Researcher: The target is a DUF6572 domain-containing protein from Xanthomonadaceae: MSEFDLDNKHPIPDLGVIDVNSVKKDAGAELHIVIATPLQADERSLERLIRKIEAYLGYIQSDEYSRQCGTPSASTTRIVVDIHPESDRMAFELLSRSRDWVTDNGATLVVAPLDLTPLQ

The starting binder is a nanobody: EVQLQASGGGFVQPGGSLRLSCAASGYTFRTSGMGWFRQAPGKEREFVSAISGKSPSTTYYADSVKGRFTISRDNSKNTVYLQMNSLRAEDTATYYCAPNPLNDGLRSLESYFYWGQGTQVTVSS

Numbering each chain sequentially, how does the nanobody sit?

Modeller: All structures and outcomes here are model predictions, untested by experiment. The binder lies across a mostly helical surface. From CDR1, Tyr27 and Thr28 rest against the target's Gly58 and Leu57, and Thr31 hydrogen-bonds to Asn105. From CDR3, Pro101 and Leu102 meet the target's Trp101, Asp104 forms a salt bridge with Arg97, Phe113 covers Leu46, Ile50 and Leu94, and Tyr114 lies along Glu47, Arg51 and Glu54.

Researcher: What does the swap T31S in CDR1 do?

Modeller: Predicted binding is essentially unchanged. Serine keeps threonine's hydroxyl and its hydrogen bond to the target's Asn105, so the missing methyl seems to matter little. The starting design remains the incumbent, the best so far.

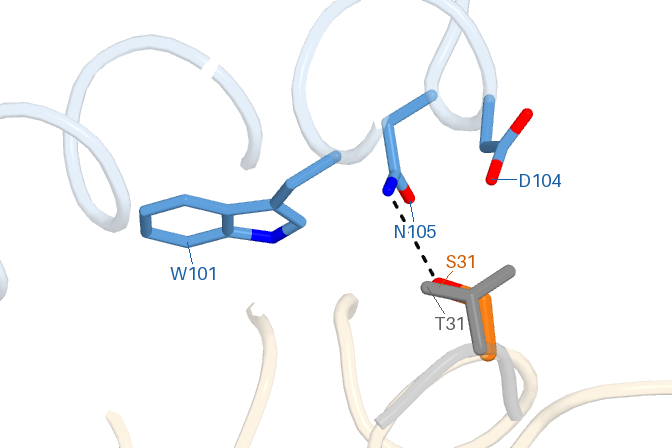
T31S beside the target's Trp101, Asp104 and Asn105, with the old side chain gray, the new one orange and target residues blue. Each close-up shows one of several predicted models, with close polar atoms joined by dashes; only those that persist from model to model count as bonds in the text.

Researcher: And G26Y, also in CDR1?

Modeller: Computed binding goes up. Glycine had no lasting contact, whereas tyrosine leans on the target's Glu54. That glutamate also changes partners, leaving the binder's Tyr114 to hydrogen-bond with the backbone of Tyr27 and Thr28 and the Thr28 hydroxyl. A side chain at 26 may help settle the loop around the carboxylate. This candidate becomes the incumbent.

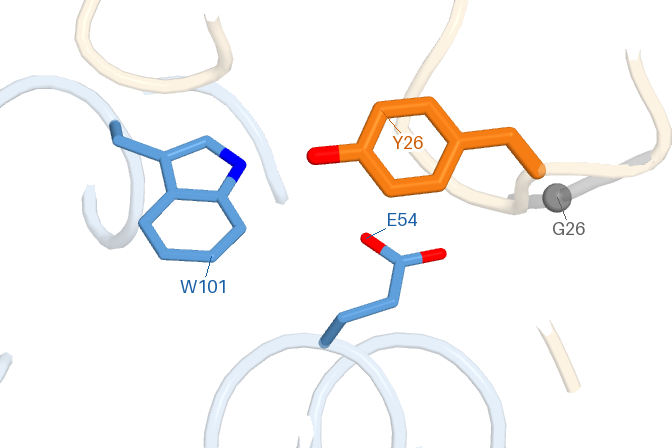
G26Y with the target's Glu54 and Trp101.

Researcher: How does L102P in CDR3 fare?

Modeller: It is a large predicted loss, and the binder can no longer be placed reliably. Leucine lay against the target's Arg97 and Trp101. Proline has less reach and restricts the backbone, so it may both give up that contact and distort the loop. Leu102 stays.

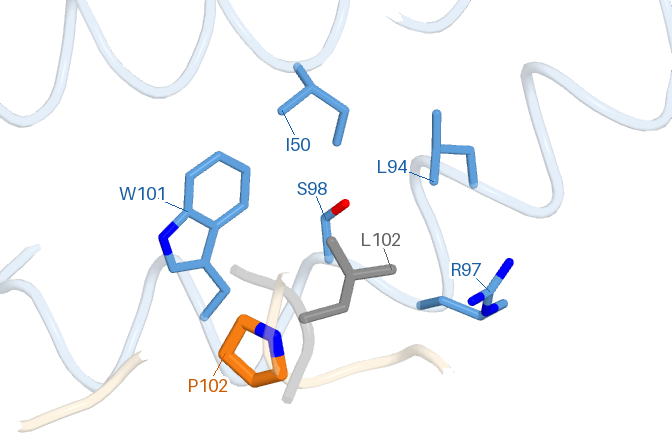
L102P laid onto the incumbent's pose, with the target's Ile50, Leu94, Arg97, Ser98 and Trp101.

Researcher: What about T28R in CDR1 with F113G in CDR3?

Modeller: Predicted binding is sharply reduced, with no dependable arrangement of the complex. Thr28 was nestled among the target's Glu54, Leu57, Trp101 and Asn105, while Phe113 covered a hydrophobic patch. Arginine may crowd the first site and glycine would leave the second bare, but this candidate cannot separate the two. Neither is kept.

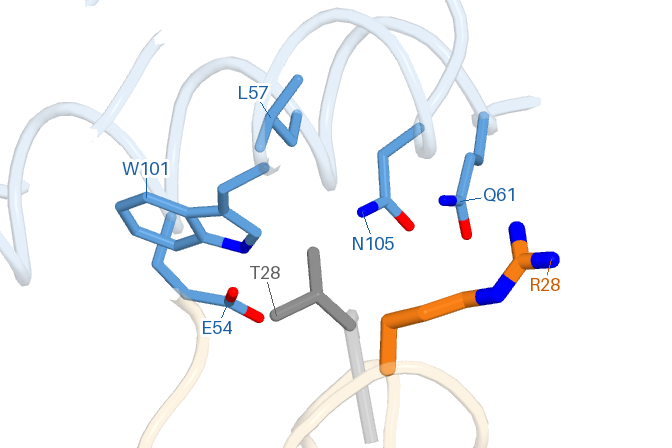
T28R laid onto the incumbent's pose, with the target's Glu54, Leu57, Gln61, Trp101 and Asn105.

Researcher: Suppose Y26G is paired with S55D in CDR2.

Modeller: That is a poorer predicted binder. Position 55 makes no consistent target contact as serine or aspartate. With glycine back at 26, the target's Glu54 loses its bonds to the CDR1 backbone and returns to Tyr114. This mirrors G26Y, which points to the glycine, though an effect of Asp55 is not excluded. The incumbent stands.

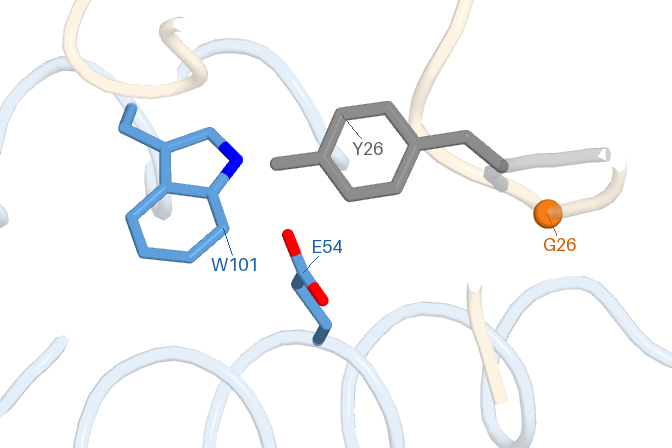
Y26G with the target's Glu54 and Trp101.

Researcher: What comes of S111K and F113S, both in CDR3?

Modeller: Computed binding goes down steeply, and the binder's placement becomes uncertain. Ser111 only grazed the target's Arg97, and lysine would bring a like charge near it. Serine at 113 is too small and polar to replace a ring over Leu46, Ile50 and Leu94. Either could be responsible, and both are dropped.

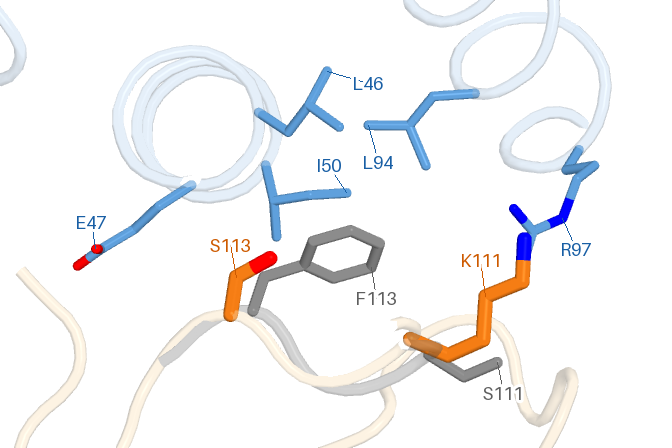
F113S and S111K laid onto the incumbent's pose, with the target's Leu46, Glu47, Ile50, Leu94 and Arg97.

Researcher: How about Y27R in CDR1?

Modeller: It is predicted to bind more weakly. Arginine still reaches the target's Gly58 but loses tyrosine's contact and backbone hydrogen bond with Glu54, and no salt bridge forms in return. The binder's Thr28 also eases away from Trp101. A flat ring probably seats this loop better than a flexible chain, so Tyr27 stays.

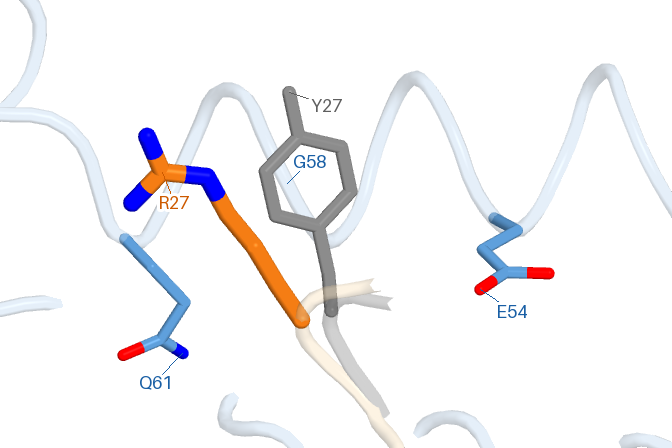
Y27R with the target's Glu54, Gly58 and Gln61.

Researcher: What happens with Y26I in CDR1 plus L102F in CDR3?

Modeller: Predicted binding is improved. Ile26 only brushes the target's Glu54, yet the neighbouring CDR1 hydrogen bonds persist. Where leucine met Arg97 and Trp101, Phe102 settles among Ile50, Leu94, Arg97 and Ser98, and the binder's Ser111 gains a hydrogen bond to Arg97. Fuller burial of hydrophobic surface is a plausible reason, but the gain belongs to the pair. Both enter the incumbent.

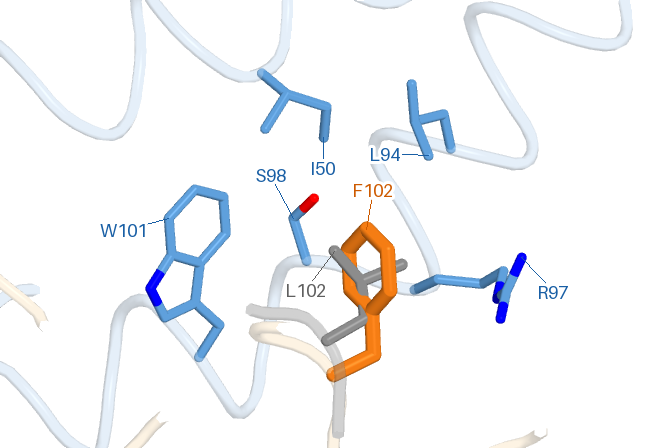
L102F with the target's Ile50, Leu94, Arg97, Ser98 and Trp101.

Researcher: Back in CDR1, what does T31Q do?

Modeller: It makes a much poorer predicted binder. Threonine's hydrogen bond to the target's Asn105 disappears, and glutamine makes only glancing contact with that residue and the target's Asp104. Since serine was tolerated, the site seems to need a hydroxyl close to the backbone, and a longer amide is no substitute. Thr31 is retained.

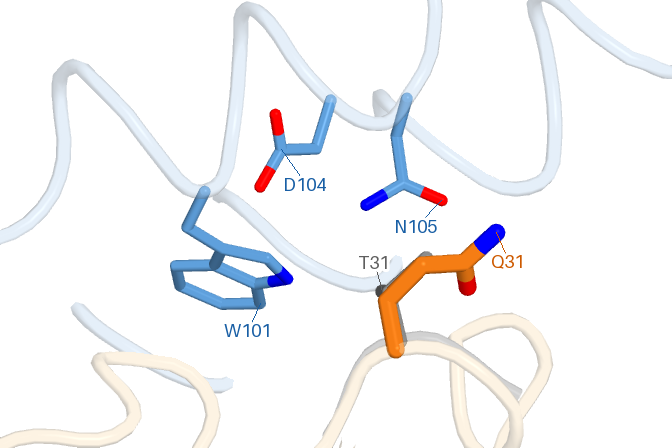
T31Q with the target's Trp101, Asp104 and Asn105.

Researcher: And Y114L in CDR3?

Modeller: That is a predicted gain. Leucine lies against the target's Glu47, Ile50 and Arg51, as tyrosine did, and the backbone of framework Val2 regains a hydrogen bond to Arg51 that the starting design had. With Glu54 engaged by CDR1, the tyrosine hydroxyl may have been dispensable, though such similar contacts explain the gain only partly. Leu114 joins the incumbent.

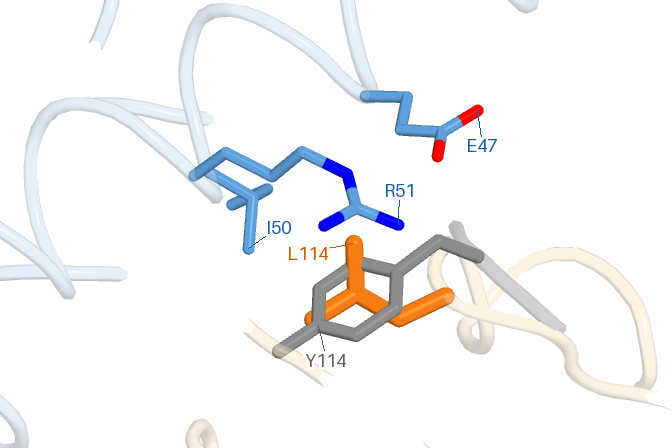
Y114L with the target's Glu47, Ile50 and Arg51.

Researcher: What if CDR3 takes F102Y and D104Y together?

Modeller: Computed binding goes down. Tyr102 keeps much of phenylalanine's footprint but loses the target's Ser98. Tyr104 rests against Arg97 without aspartate's salt bridge. The binder's Ser111 also loses its bond to Arg97, and Phe113 shifts from Leu94 toward Glu47. The lost charge pair or an extra hydroxyl in a greasy site could each contribute. The incumbent holds.

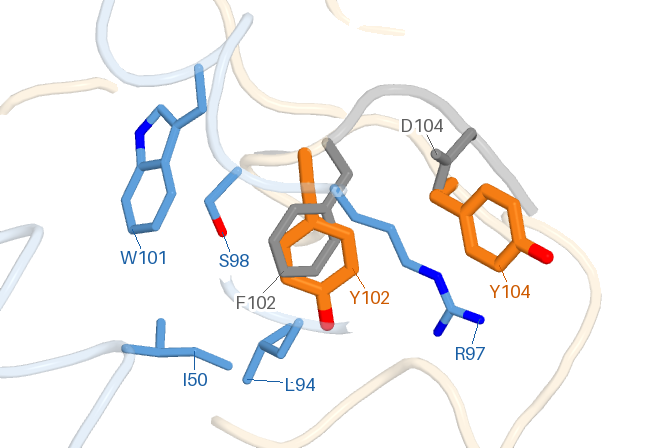
F102Y and D104Y with the target's Ile50, Leu94, Arg97, Ser98 and Trp101.

Researcher: What about F102S alone?

Modeller: Predicted binding is greatly reduced. Serine merely skims the target's Arg97 and Trp101, abandoning the contacts with Ile50, Leu94 and Ser98. As a lone swap, it is good evidence that this position needs hydrophobic bulk. Phe102 stays.

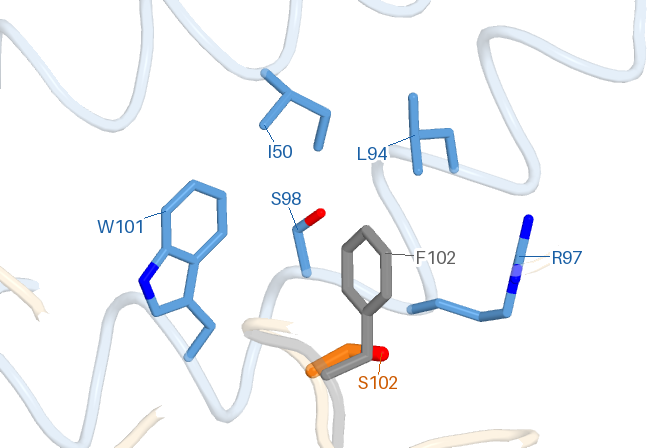
F102S with the target's Ile50, Leu94, Arg97, Ser98 and Trp101.

Researcher: How do Y27K in CDR1 and D104A in CDR3 fare?

Modeller: The candidate is predicted to bind more weakly. Lys27 keeps the backbone bond to the target's Glu54 and the contact with Gly58, but not the ring's fit against Glu54. Ala104 cannot form a salt bridge with Arg97. A new one, between the binder's Lys54 and the target's Asp104, apparently does not compensate. The two swaps' shares are unknown, and neither is kept.

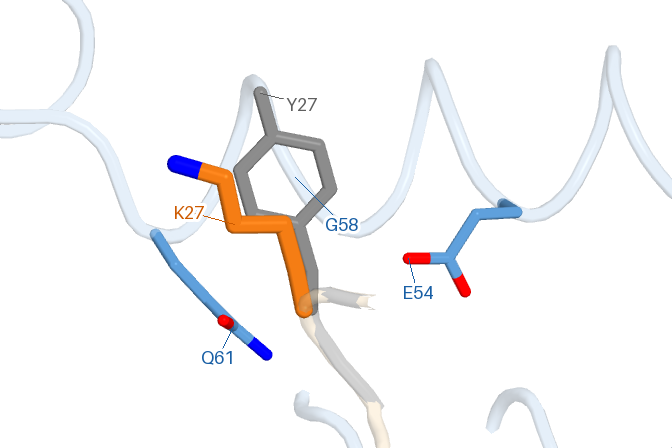
Y27K with the target's Glu54, Gly58 and Gln61.

Researcher: And F102S combined with F113Y in CDR3?

Modeller: A large predicted loss, with no trustworthy pose to inspect. Both phenylalanines lay against the target's Ile50 and Leu94. F102S was very damaging by itself, so this says little about whether position 113 tolerates a hydroxyl. The incumbent carries on.

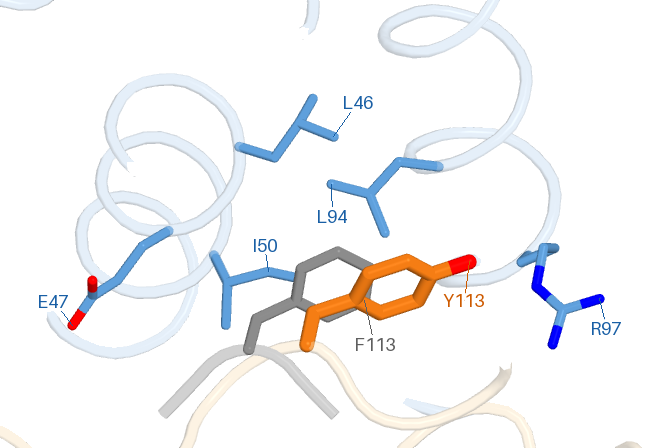
F113Y laid onto the incumbent's pose, with the target's Leu46, Glu47, Ile50, Leu94 and Arg97.

Researcher: What does T28R do on its own?

Modeller: Computed binding goes down heavily. Threonine hydrogen-bonded to the target's Glu54 and Trp101, while arginine only flanks Gln61 and Asn105. The binder's Tyr27 also loosens from Glu54, and Thr31 loses its bond to Asn105. The long side chain probably cannot fit and displaces the loop, so Thr28 stays.

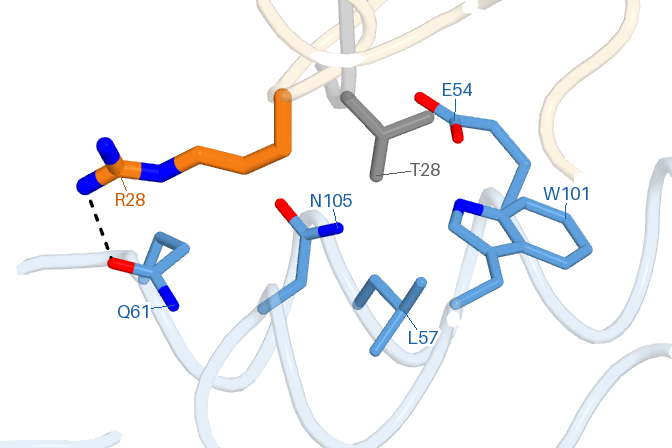
T28R with the target's Glu54, Leu57, Gln61, Trp101 and Asn105.

Researcher: What about F102L with L114R, both in CDR3?

Modeller: It is predicted to bind far more weakly. Leu102 retreats to the target's Arg97 and Trp101, away from Ile50 and Leu94. Arg114 forms a salt bridge with Glu54, but leaves Ile50 and sits near the like charge of Arg51. The binder's Val2 and Ser111 lose their hydrogen bonds, although its Lys54 pairs with the target's Asp104. Poorer hydrophobic cover and repulsion may both outweigh the new bridges. Neither swap is kept.

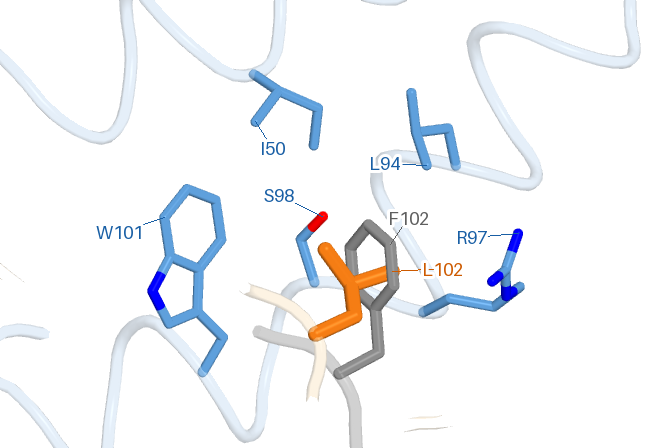
F102L with the target's Ile50, Leu94, Arg97, Ser98 and Trp101.

Researcher: Which design comes out best overall?

Modeller: The incumbent carrying G26I, L102F and Y114L relative to the start. It is a far better predicted binder, with a confidently modelled interface. Its sequence is: EVQLQASGGGFVQPGGSLRLSCAASIYTFRTSGMGWFRQAPGKEREFVSAISGKSPSTTYYADSVKGRFTISRDNSKNTVYLQMNSLRAEDTATYYCAPNPFNDGLRSLESYFLWGQGTQVTVSS

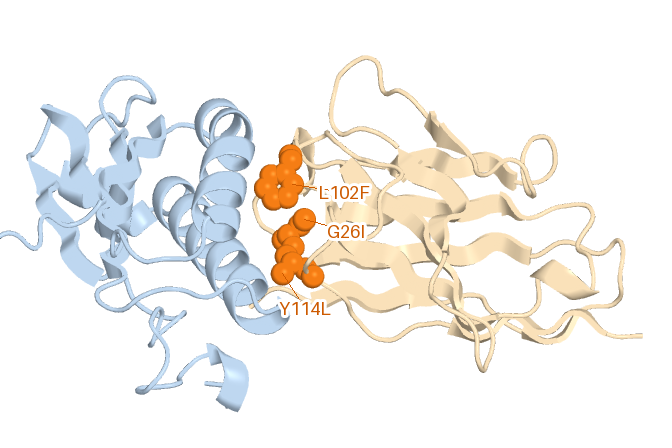
The whole final complex, with the target pale blue, the binder pale orange and side chains that differ from the start as orange spheres.

Researcher: So what does this target want from a binder?

Modeller: The predictions favor hydrophobic cover from CDR3 and close-fitting hydrogen bonds from CDR1. In CDR3, that means phenylalanine at 102 and leucine at 114, alongside Phe113, over the target's Leu46, Ile50 and Leu94. They also favor keeping the binder's Asp104 and Ser111 facing Arg97, although those two and Phe113 were changed only alongside other swaps.

In CDR1, they favor tyrosine or isoleucine over glycine at 26, the tyrosine ring at 27, threonine at 28 to engage the target's Glu54 and Trp101, and threonine or serine at 31 to reach Asn105.

They argue against serine or proline at 102, long side chains at 28 and 31, and positive charge at 27. Candidates that stripped the ring from 113 or put arginine at 114 also fared badly, each with a second swap. Here a snug fit appears to matter more than an added salt bridge.